# Edits to a minibinder against a predicted transcriptional regulator

The target was a predicted transcriptional regulator from Gammaproteobacteria.

Target sequence: MTTARIGVMPEHMIRRRMLAIAKGAYIPEPGEPKVWYASMKAASAVFSEENMNLLRIIDEKKPETVSELAELTGRAKSNLSVTLKNLEQKSLIRMVAGKGKAKKPVAMFTDVEIVISLAFERRFEALQVA

Starting minibinder sequence: SKEERERYKKYRKKKKEFREKYGDDVLEEIAKYAVEIYEKGSKKAKKKLARKLKDRYSEEEIDKILKEFIELVLGQ

Co-folded model of the target and the binder:
């Protein structure tokens, strides 16, 4: 099981990094966080205790369907389906082929490292994107 | 490694194709709204971007461009 590394830094630095990458002025290093959030509040909304517990259940129990996961968690299937769609959109899970026509969730990671780094901030602040 | 080199070559090719297809002016407009769209799911920011590009692209095309931009930036 892999550990996700995500970054936190001010929004303007995230925008500078995105633009520099798109213009070819910056190539991310291997191991550099790919996903950056504008604040700890934004990051914690995604990597909440509830969401991380769900990833743990998915990884440990490996349900074959959303219905099985609903039973394991005691949550309504309709509510869970919305949650799983959101998590897939944010790359915390993938929905893959399971039993028959059903799709099953697969956790992309169970561990998260949050990076707040002055070195990265200084690098991205210095990027020339105009 | 050889696997990392192959990913890098593929990434560079996609980036070159994206820039040649859309140009720097489109990239700059997308970048202005990308964080708000990506982090907050802002429909207002997406509509603003669509209005800025409506003379060149439909809403469906803009959705595709946004997806390609995010994949490029995230290195996927």
């Amino acid at each position: 099981m892999t550990t996700a590394r995500i970054g936190v830094m001010p929004e303007h630095m995230i925008r500078r990094r995105m633009l520099a990458i798109a213009k070819g002025a910056y190539i991310p290093e291997p191991g550099e966080p790919k996903v950056w959030y504008a604040s700890m509040k934004a990051a914690s909304a995604v990597f909440s205790e509830e969401n991380m517990n769900l990833l743990r259940i998915i990884d440990e129990k490996k349900p074959e369907t959303v219905s099985e996961l609903a039973e394991l968690t005691g949550r309504a299937k309709s509510n869970l389906s919305v949650t799983l769609k959101n998590l897939e959109q944010k790359s915390l899970i993938r929905m893959v082929a399971g039993k028959g026509k059903a799709k099953k969730p697969v956790a992309m990671f169970t561990d998260v490292e949050i990076v707040i780094s002055l070195a990265f901030e200084r690098r991205f602040e210095a990027l020339q994107v105009a | 490694s050889k696997e990392e080199r192959e990913r890098y070559k593929k990434y560079r090719k996609k980036k070159k194709e994206f820039r040649e297809k859309y140009g720097d002016d489109v990239l700059e407009e997308i970048a202005k709204y990308a964080v708000e769209i990506y982090e907050k799911g802002s429909k207002k920011a997406k509509k603003k971007l669509a209005r800025k590009l409506k003379d060149r692209y439909s809403e469906e095309e803009i959705d595709k461009i946004l997806k390609e931009f995010i994949e490029l930036v995230l290195g996927q």

All structures and binding effects described here were computed, and none was measured.

(1) The binder variant E39V + F69L was predicted to bind more weakly than the starting design. Binder E39, in helix 2, had rested against target Y37 and hydrogen-bonded to the backbone of target A38, while binder F69, in helix 4, had covered target M18 and A22. The variant could not be placed reliably on the target, so its contacts were unknown. A valine side chain cannot form that hydrogen bond, and leucine offers less surface than phenylalanine, so either edit may have been responsible.

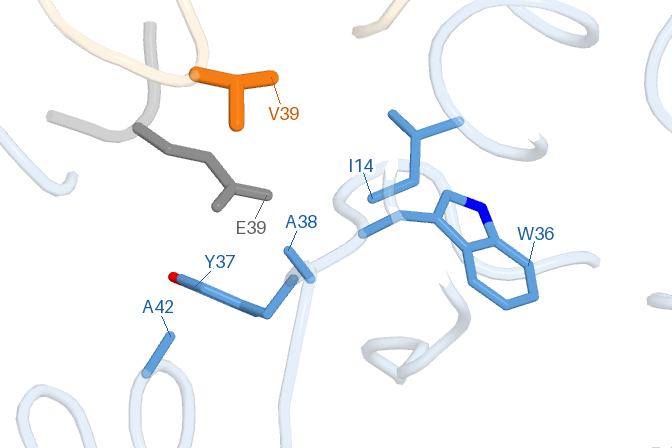
Binder edit E39V is shown with the old side chain in gray, the new one in orange, and target I14, W36, Y37, A38 and A42 in blue. These views use one predicted model apiece and draw its polar contacts as dashes; only those that persist from model to model count as bonds in the text.

(2) R19G + V73R was less likely to bind than the starting design, by the model. In helix 1, binder R19 had lain against target K23 and hydrogen-bonded to its backbone; in helix 4, binder V73 had met target M18. No dependable binding arrangement emerged for the variant. Removing the arginine side chain and putting a charge beside a nonpolar methionine were both plausible causes.

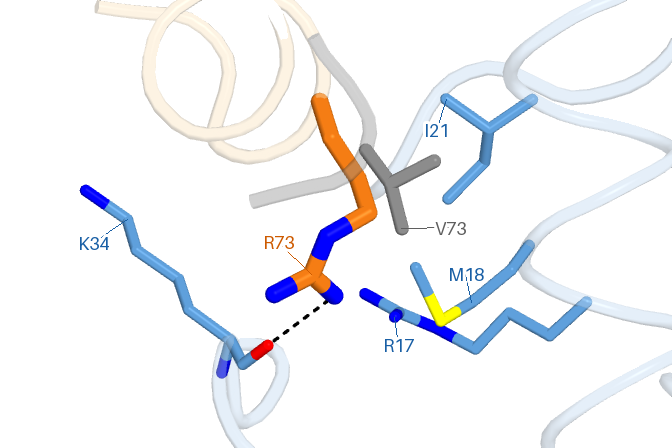
Binder edit V73R is shown with target R17, M18, I21 and K34.

(3) Y38E was predicted to be damaging to the starting design. Binder Y38, in helix 2, had only grazed target V35, and the variant's position on the target was uncertain. So light a contact did not explain the loss, although a carboxylate may suit the surroundings of a valine less well than an aromatic ring does.

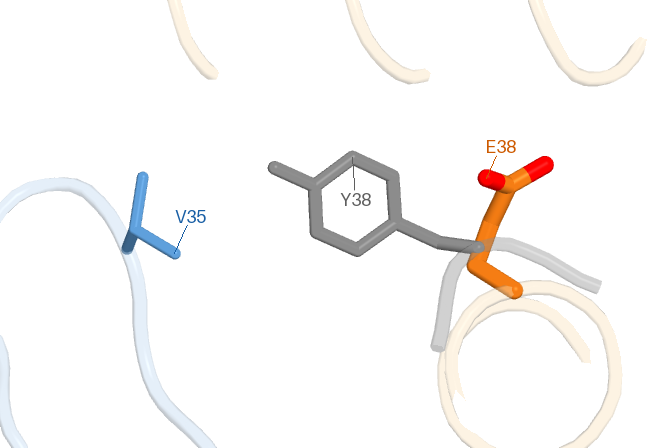
Binder edit Y38E is shown beside target V35.

(4) With E28I, the design was expected to be a weaker binder than the starting one. Binder E28, in helix 2, had contacted target L19 and K23 and formed a salt bridge with the lysine. The variant gave no trustworthy complex. Isoleucine could in principle pack against the leucine but cannot pair with a positive charge, which suggested that the salt bridge mattered.

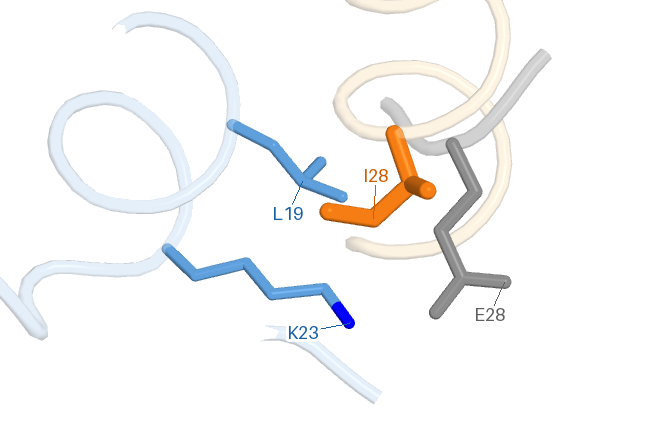
Binder edit E28I is shown with target L19 and K23, with the variant laid onto the earlier design's pose.

(5) E28M was inferior to the starting design by the score. Its placement on the target was also unresolved. Methionine is unbranched and closer to glutamate in shape, so the branching of isoleucine was unlikely to be the whole problem at this position. The simplest inference from both variants was that a nonpolar side chain could not replace the charge pairing with target K23.

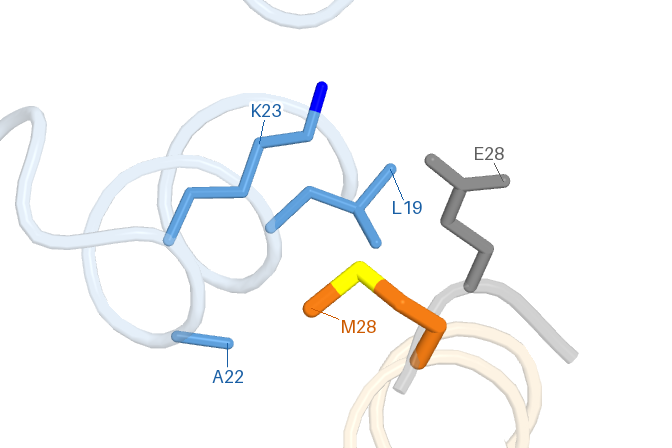
Binder edit E28M is shown with target L19, A22 and K23.

(6) The L74Q variant was predicted to bind far more tightly than the starting design and became the best design so far. Binder position 74, in helix 4, lay against target V35 both before and after the edit, so its contacts did not account for the large gain. Glutamine may have suited a partly exposed site, where its methylene groups could meet the valine while its amide stayed in water.

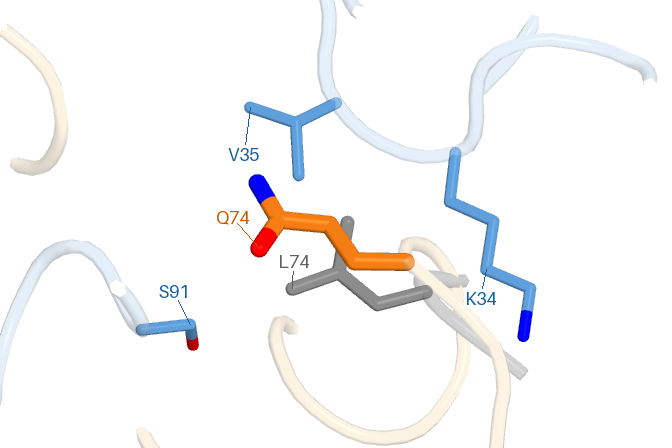
Binder edit L74Q is shown with target K34, V35 and S91.

(7) R12A was predicted to be tolerated, faring about the same as the best design so far. Binder R12, in helix 1, had made only glancing contact with target I27, and alanine had no lasting contact with the target. The long, charged side chain therefore seemed to contribute little at this stage. The edit was not carried forward.

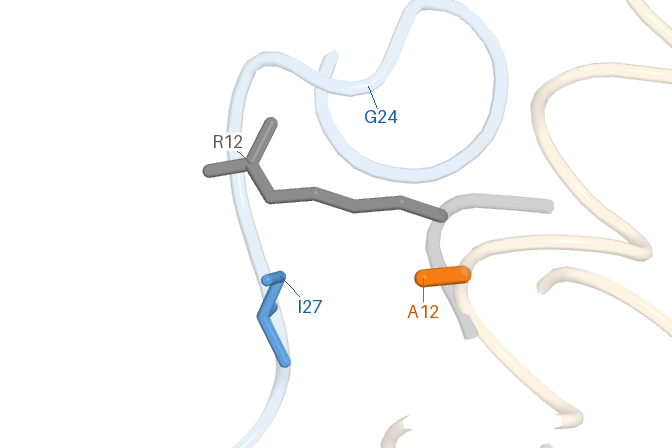
Binder edit R12A is shown with target G24 and I27.

(8) K15R + L27I was more likely to bind than the best design so far, by the model, and both edits were kept. Binder K15, in helix 1, had contacted target I21, A22 and G24. Arginine met target I21, G24 and I27 and added a hydrogen bond to the backbone of target Y26. In helix 2, binder L27 had sat against target A22, whereas isoleucine only brushed target L19 and A22. Binder Y11 also lost its contact with target P28. The arginine's reach to the target loop was a plausible source of the gain, but neither edit was tried alone.

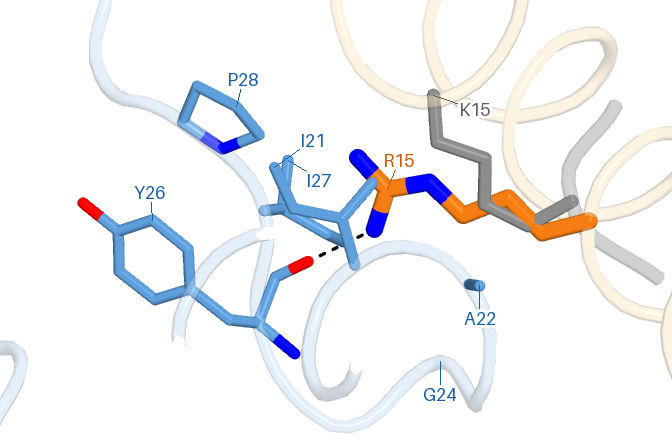
Binder edit K15R is shown with target I21, A22, G24, Y26, I27 and P28.

(9) R12M + K32Y was expected to bind about as well as the best design so far. Binder R12 by now rested on target I27, and methionine preserved that contact. In helix 2, binder K32 had scarcely reached target R15, and with tyrosine there a backbone hydrogen bond formed to that residue. The added bond came with no net benefit, and neither edit was kept.

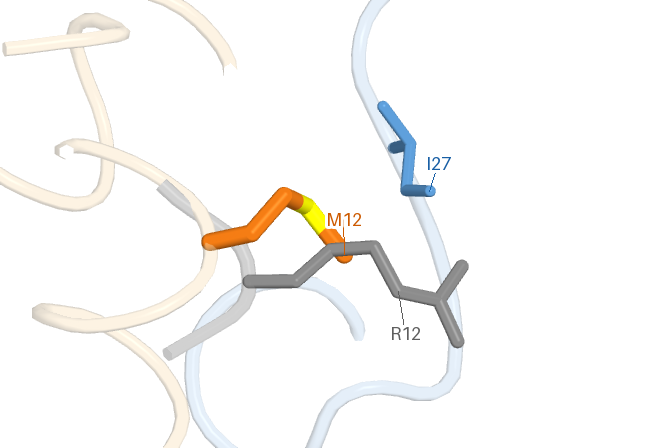
Binder edit R12M is shown beside target I27.

(10) E39W was predicted to be highly damaging to the best design so far. Binder E39 had contacted target Y37, A38 and A42 and hydrogen-bonded to the A38 backbone. Tryptophan lay against target V35 and Y37 without that bond. Elsewhere, binder Y38 gained a contact with target Q89 and binder K40 a salt bridge with target E11, while binder R15 left target I21. This single edit suggested that aromatic bulk was a poor substitute for the glutamate's polar link to the backbone.

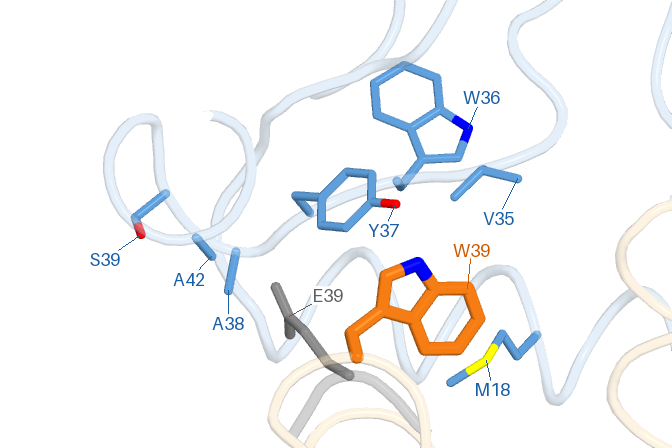
Binder edit E39W is shown with target residues including V35, W36, Y37, A38 and A42.

(11) A31Y + E39I was expected to be a much weaker binder than the best design so far. Binder A31, in helix 2, had touched target L19; tyrosine extended to target A22 and K23 as well and hydrogen-bonded to the A22 backbone. Binder I39 gave up the glutamate's contacts for one with target I14. In helix 1, binder Y11 and R15 gained bonds to the target backbone, but R15 lost target I21 and binder R19 lost target K23. The missing bond to target A38, crowding by the tyrosine, or both may have outweighed the new contacts.

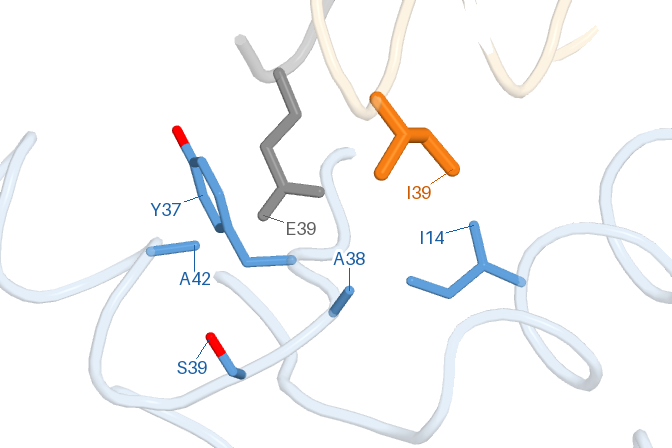
Binder edit E39I is shown with target I14, Y37, A38, S39 and A42.

(12) By the score, A34D + E39F was far inferior to the best design so far. Binder A34, in helix 2, had been in marginal contact with target M18, and aspartate pressed a charge against this nonpolar residue. Binder F39 lay on target I14, M18 and V35, with no bond to target A38. The binder shifted on the target, its Y11 and R15 gaining bonds to the target backbone as its R19 lost target K23. Either edit could have driven the loss.

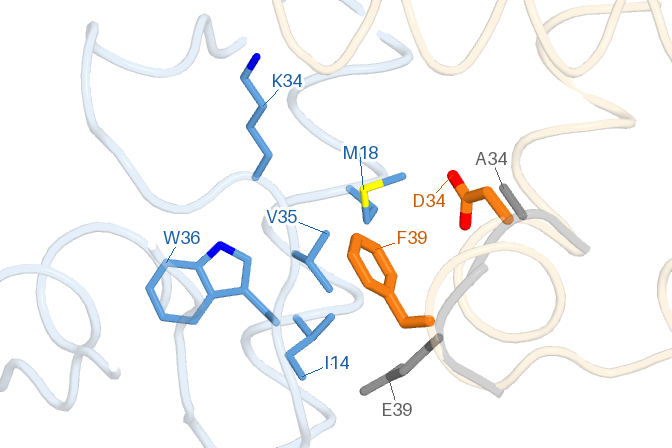
Binder edits A34D + E39F are shown with target I14, M18, K34, V35 and W36, with the old binder laid onto the new pose.

(13) E39K + L72M was predicted to bind much more weakly than the best design so far. Of the glutamate's contacts, binder K39 retained only target Y37. Binder position 72, in helix 4, met target A22 as either leucine or methionine, and binder E36 came close to the like charge of target E11. The charge reversal seemed the likelier cause, since lysine's side chain cannot accept a backbone hydrogen bond, although it was not tried alone.

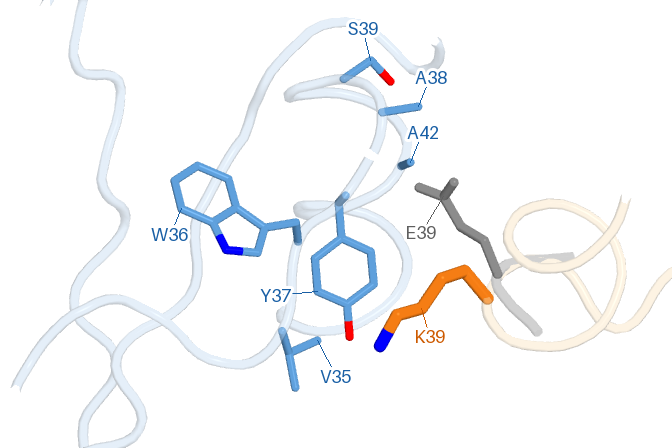
Binder edit E39K is shown with target V35, W36, Y37, A38, S39 and A42.

(14) By the model, E39D + F69Y was less likely to bind than the best design so far. Binder D39 kept the negative charge but only skimmed target W36, Y37 and A38, without the hydrogen bond. Binder Y69 contacted target M18 and A22 as phenylalanine had. Binder Y11 replaced binder R15 against target I21, and binder E4 reached target P30. Aspartate, one methylene shorter than glutamate, apparently fell short of the backbone, though the tyrosine's added hydroxyl may also have carried a cost.

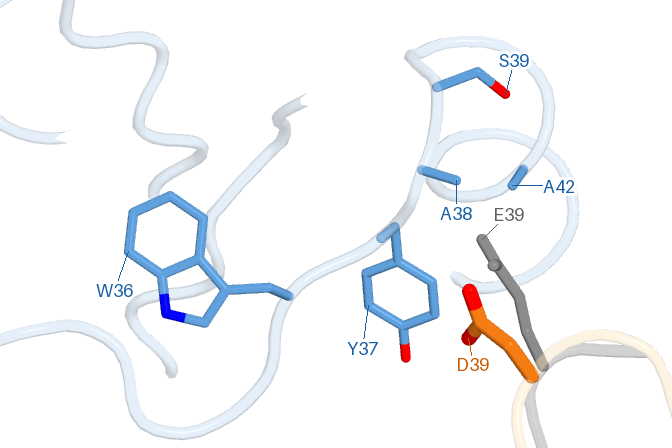
Binder edit E39D is shown with target W36, Y37, A38, S39 and A42.

(15) Y8N + L72F was predicted to be damaging to the best design so far. Binder position 8, in helix 1, stayed against target I27, and binder F72 added target I21 to the leucine's contact with target A22. Binder Y11 gained target I21 and P28, but binder R15 lost I21, binder R19 lost its hold on target K23, and binder E36 approached target E11. The larger ring may have disturbed neighboring contacts, but its effect could not be separated from that of Y8N.

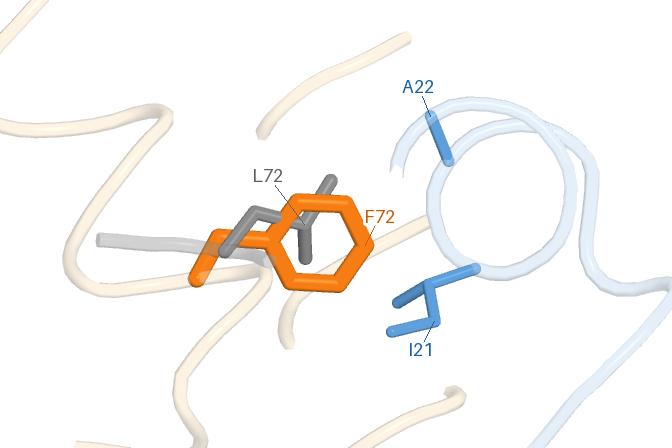
Binder edit L72F is shown with target I21 and A22.

(16) Y8R was predicted to be advantageous and was added to the best design so far. Arginine lay against target I27, as tyrosine had, and the differences appeared nearby. Binder Y11 gained a hydrogen bond to the backbone of target Y26 and a contact with target P28. Binder R15 exchanged target I21 for K23, and binder L72 left target A22. Arginine's long aliphatic stem may have preserved the packing while letting helix 1 settle differently along the target loop.

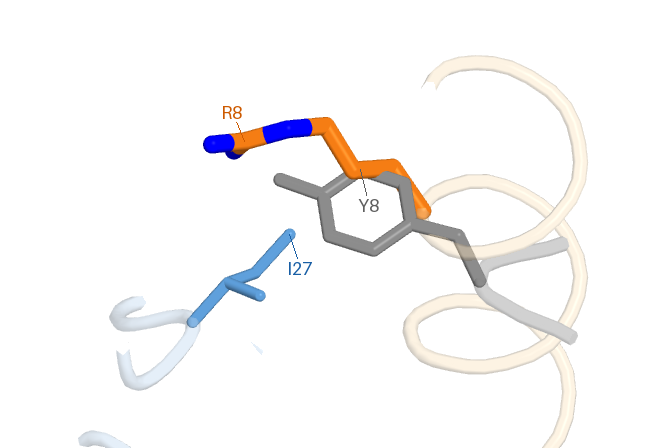
Binder edit Y8R is shown beside target I27.

(17) D24E + E36P was expected to be a stronger binder than the best design so far, and both helix 2 edits were kept. Before and after, binder position 24 contacted target K23 and position 36 lay at the edge of contact with target E11. Binder Y11 and R15 gained target I21, and binder R19 added a hydrogen bond to the backbone of target A22. In exchange, Y11 lost its bond to target Y26, and binder R15 left target A22 and K23. The longer glutamate may have fitted the lysine better, and proline removed a negative charge near target E11, but neither effect was isolated.

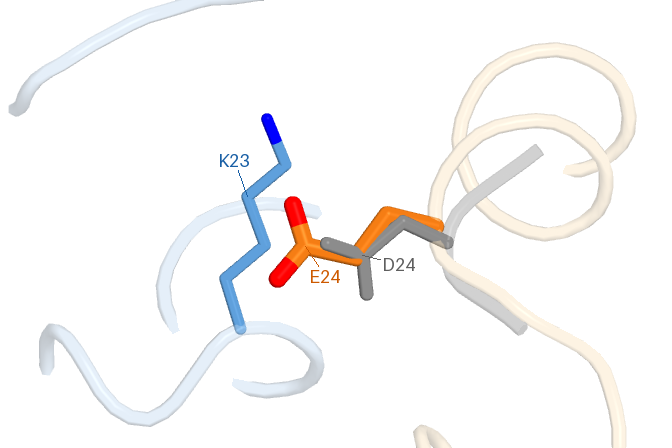
Binder edit D24E is shown beside target K23.

The best design overall carried Y8R + K15R + D24E + L27I + E36P + L74Q. It was predicted to bind far more tightly than the starting design, and its interface was modelled with confidence.

Final minibinder sequence: SKEERERRKKYRKKRKEFREKYGEDVIEEIAKYAVPIYEKGSKKAKKKLARKLKDRYSEEEIDKILKEFIELVQGQ

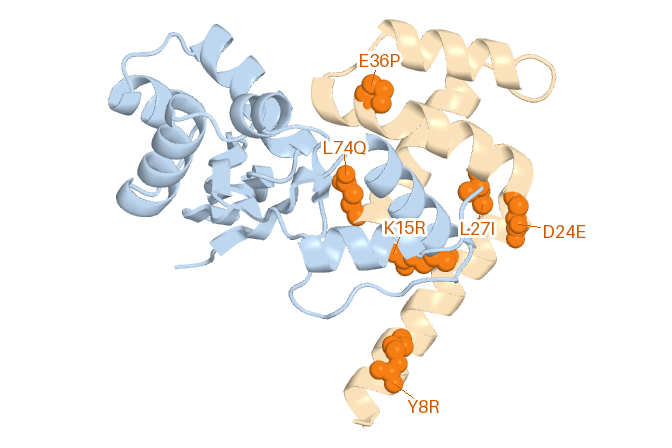
The whole final complex is shown with the target in pale blue, the binder in pale orange, and the side chains that differ from the start as orange spheres.

Against this target, the predictions favored glutamate at binder positions 28 and 39. E28 formed a salt bridge with target K23, and both nonpolar replacements fared worse. E39 appeared to need both its length and its carboxylate to hydrogen-bond to the backbone of target A38. Every variant with an aliphatic, aromatic, positive or shorter acidic residue there fared worse, although only tryptophan was tried alone. The clearest single gains came from glutamine at binder position 74, against target V35, and arginine at binder position 8, against target I27.

Around these positions, the favored design covered the target's nonpolar helical surface, from I14 to A22, with small binder residues A31 and A34 and hydrophobic V35, F69, L72 and V73. Binder Y11 and R15 met target I21, while binder R19 and Y38 hydrogen-bonded to the target backbone. Binder R15 with I27, and E24 with P36, were supported only as pairs, and position 12 tolerated alanine or methionine. The predictions argued against glutamate at binder position 38 and, less firmly because the edits were paired, against charges facing target M18 or larger rings at binder positions 31 and 72. Overall, they favored keeping the polar links to target K23 and A38 over trading them for more hydrophobic contact.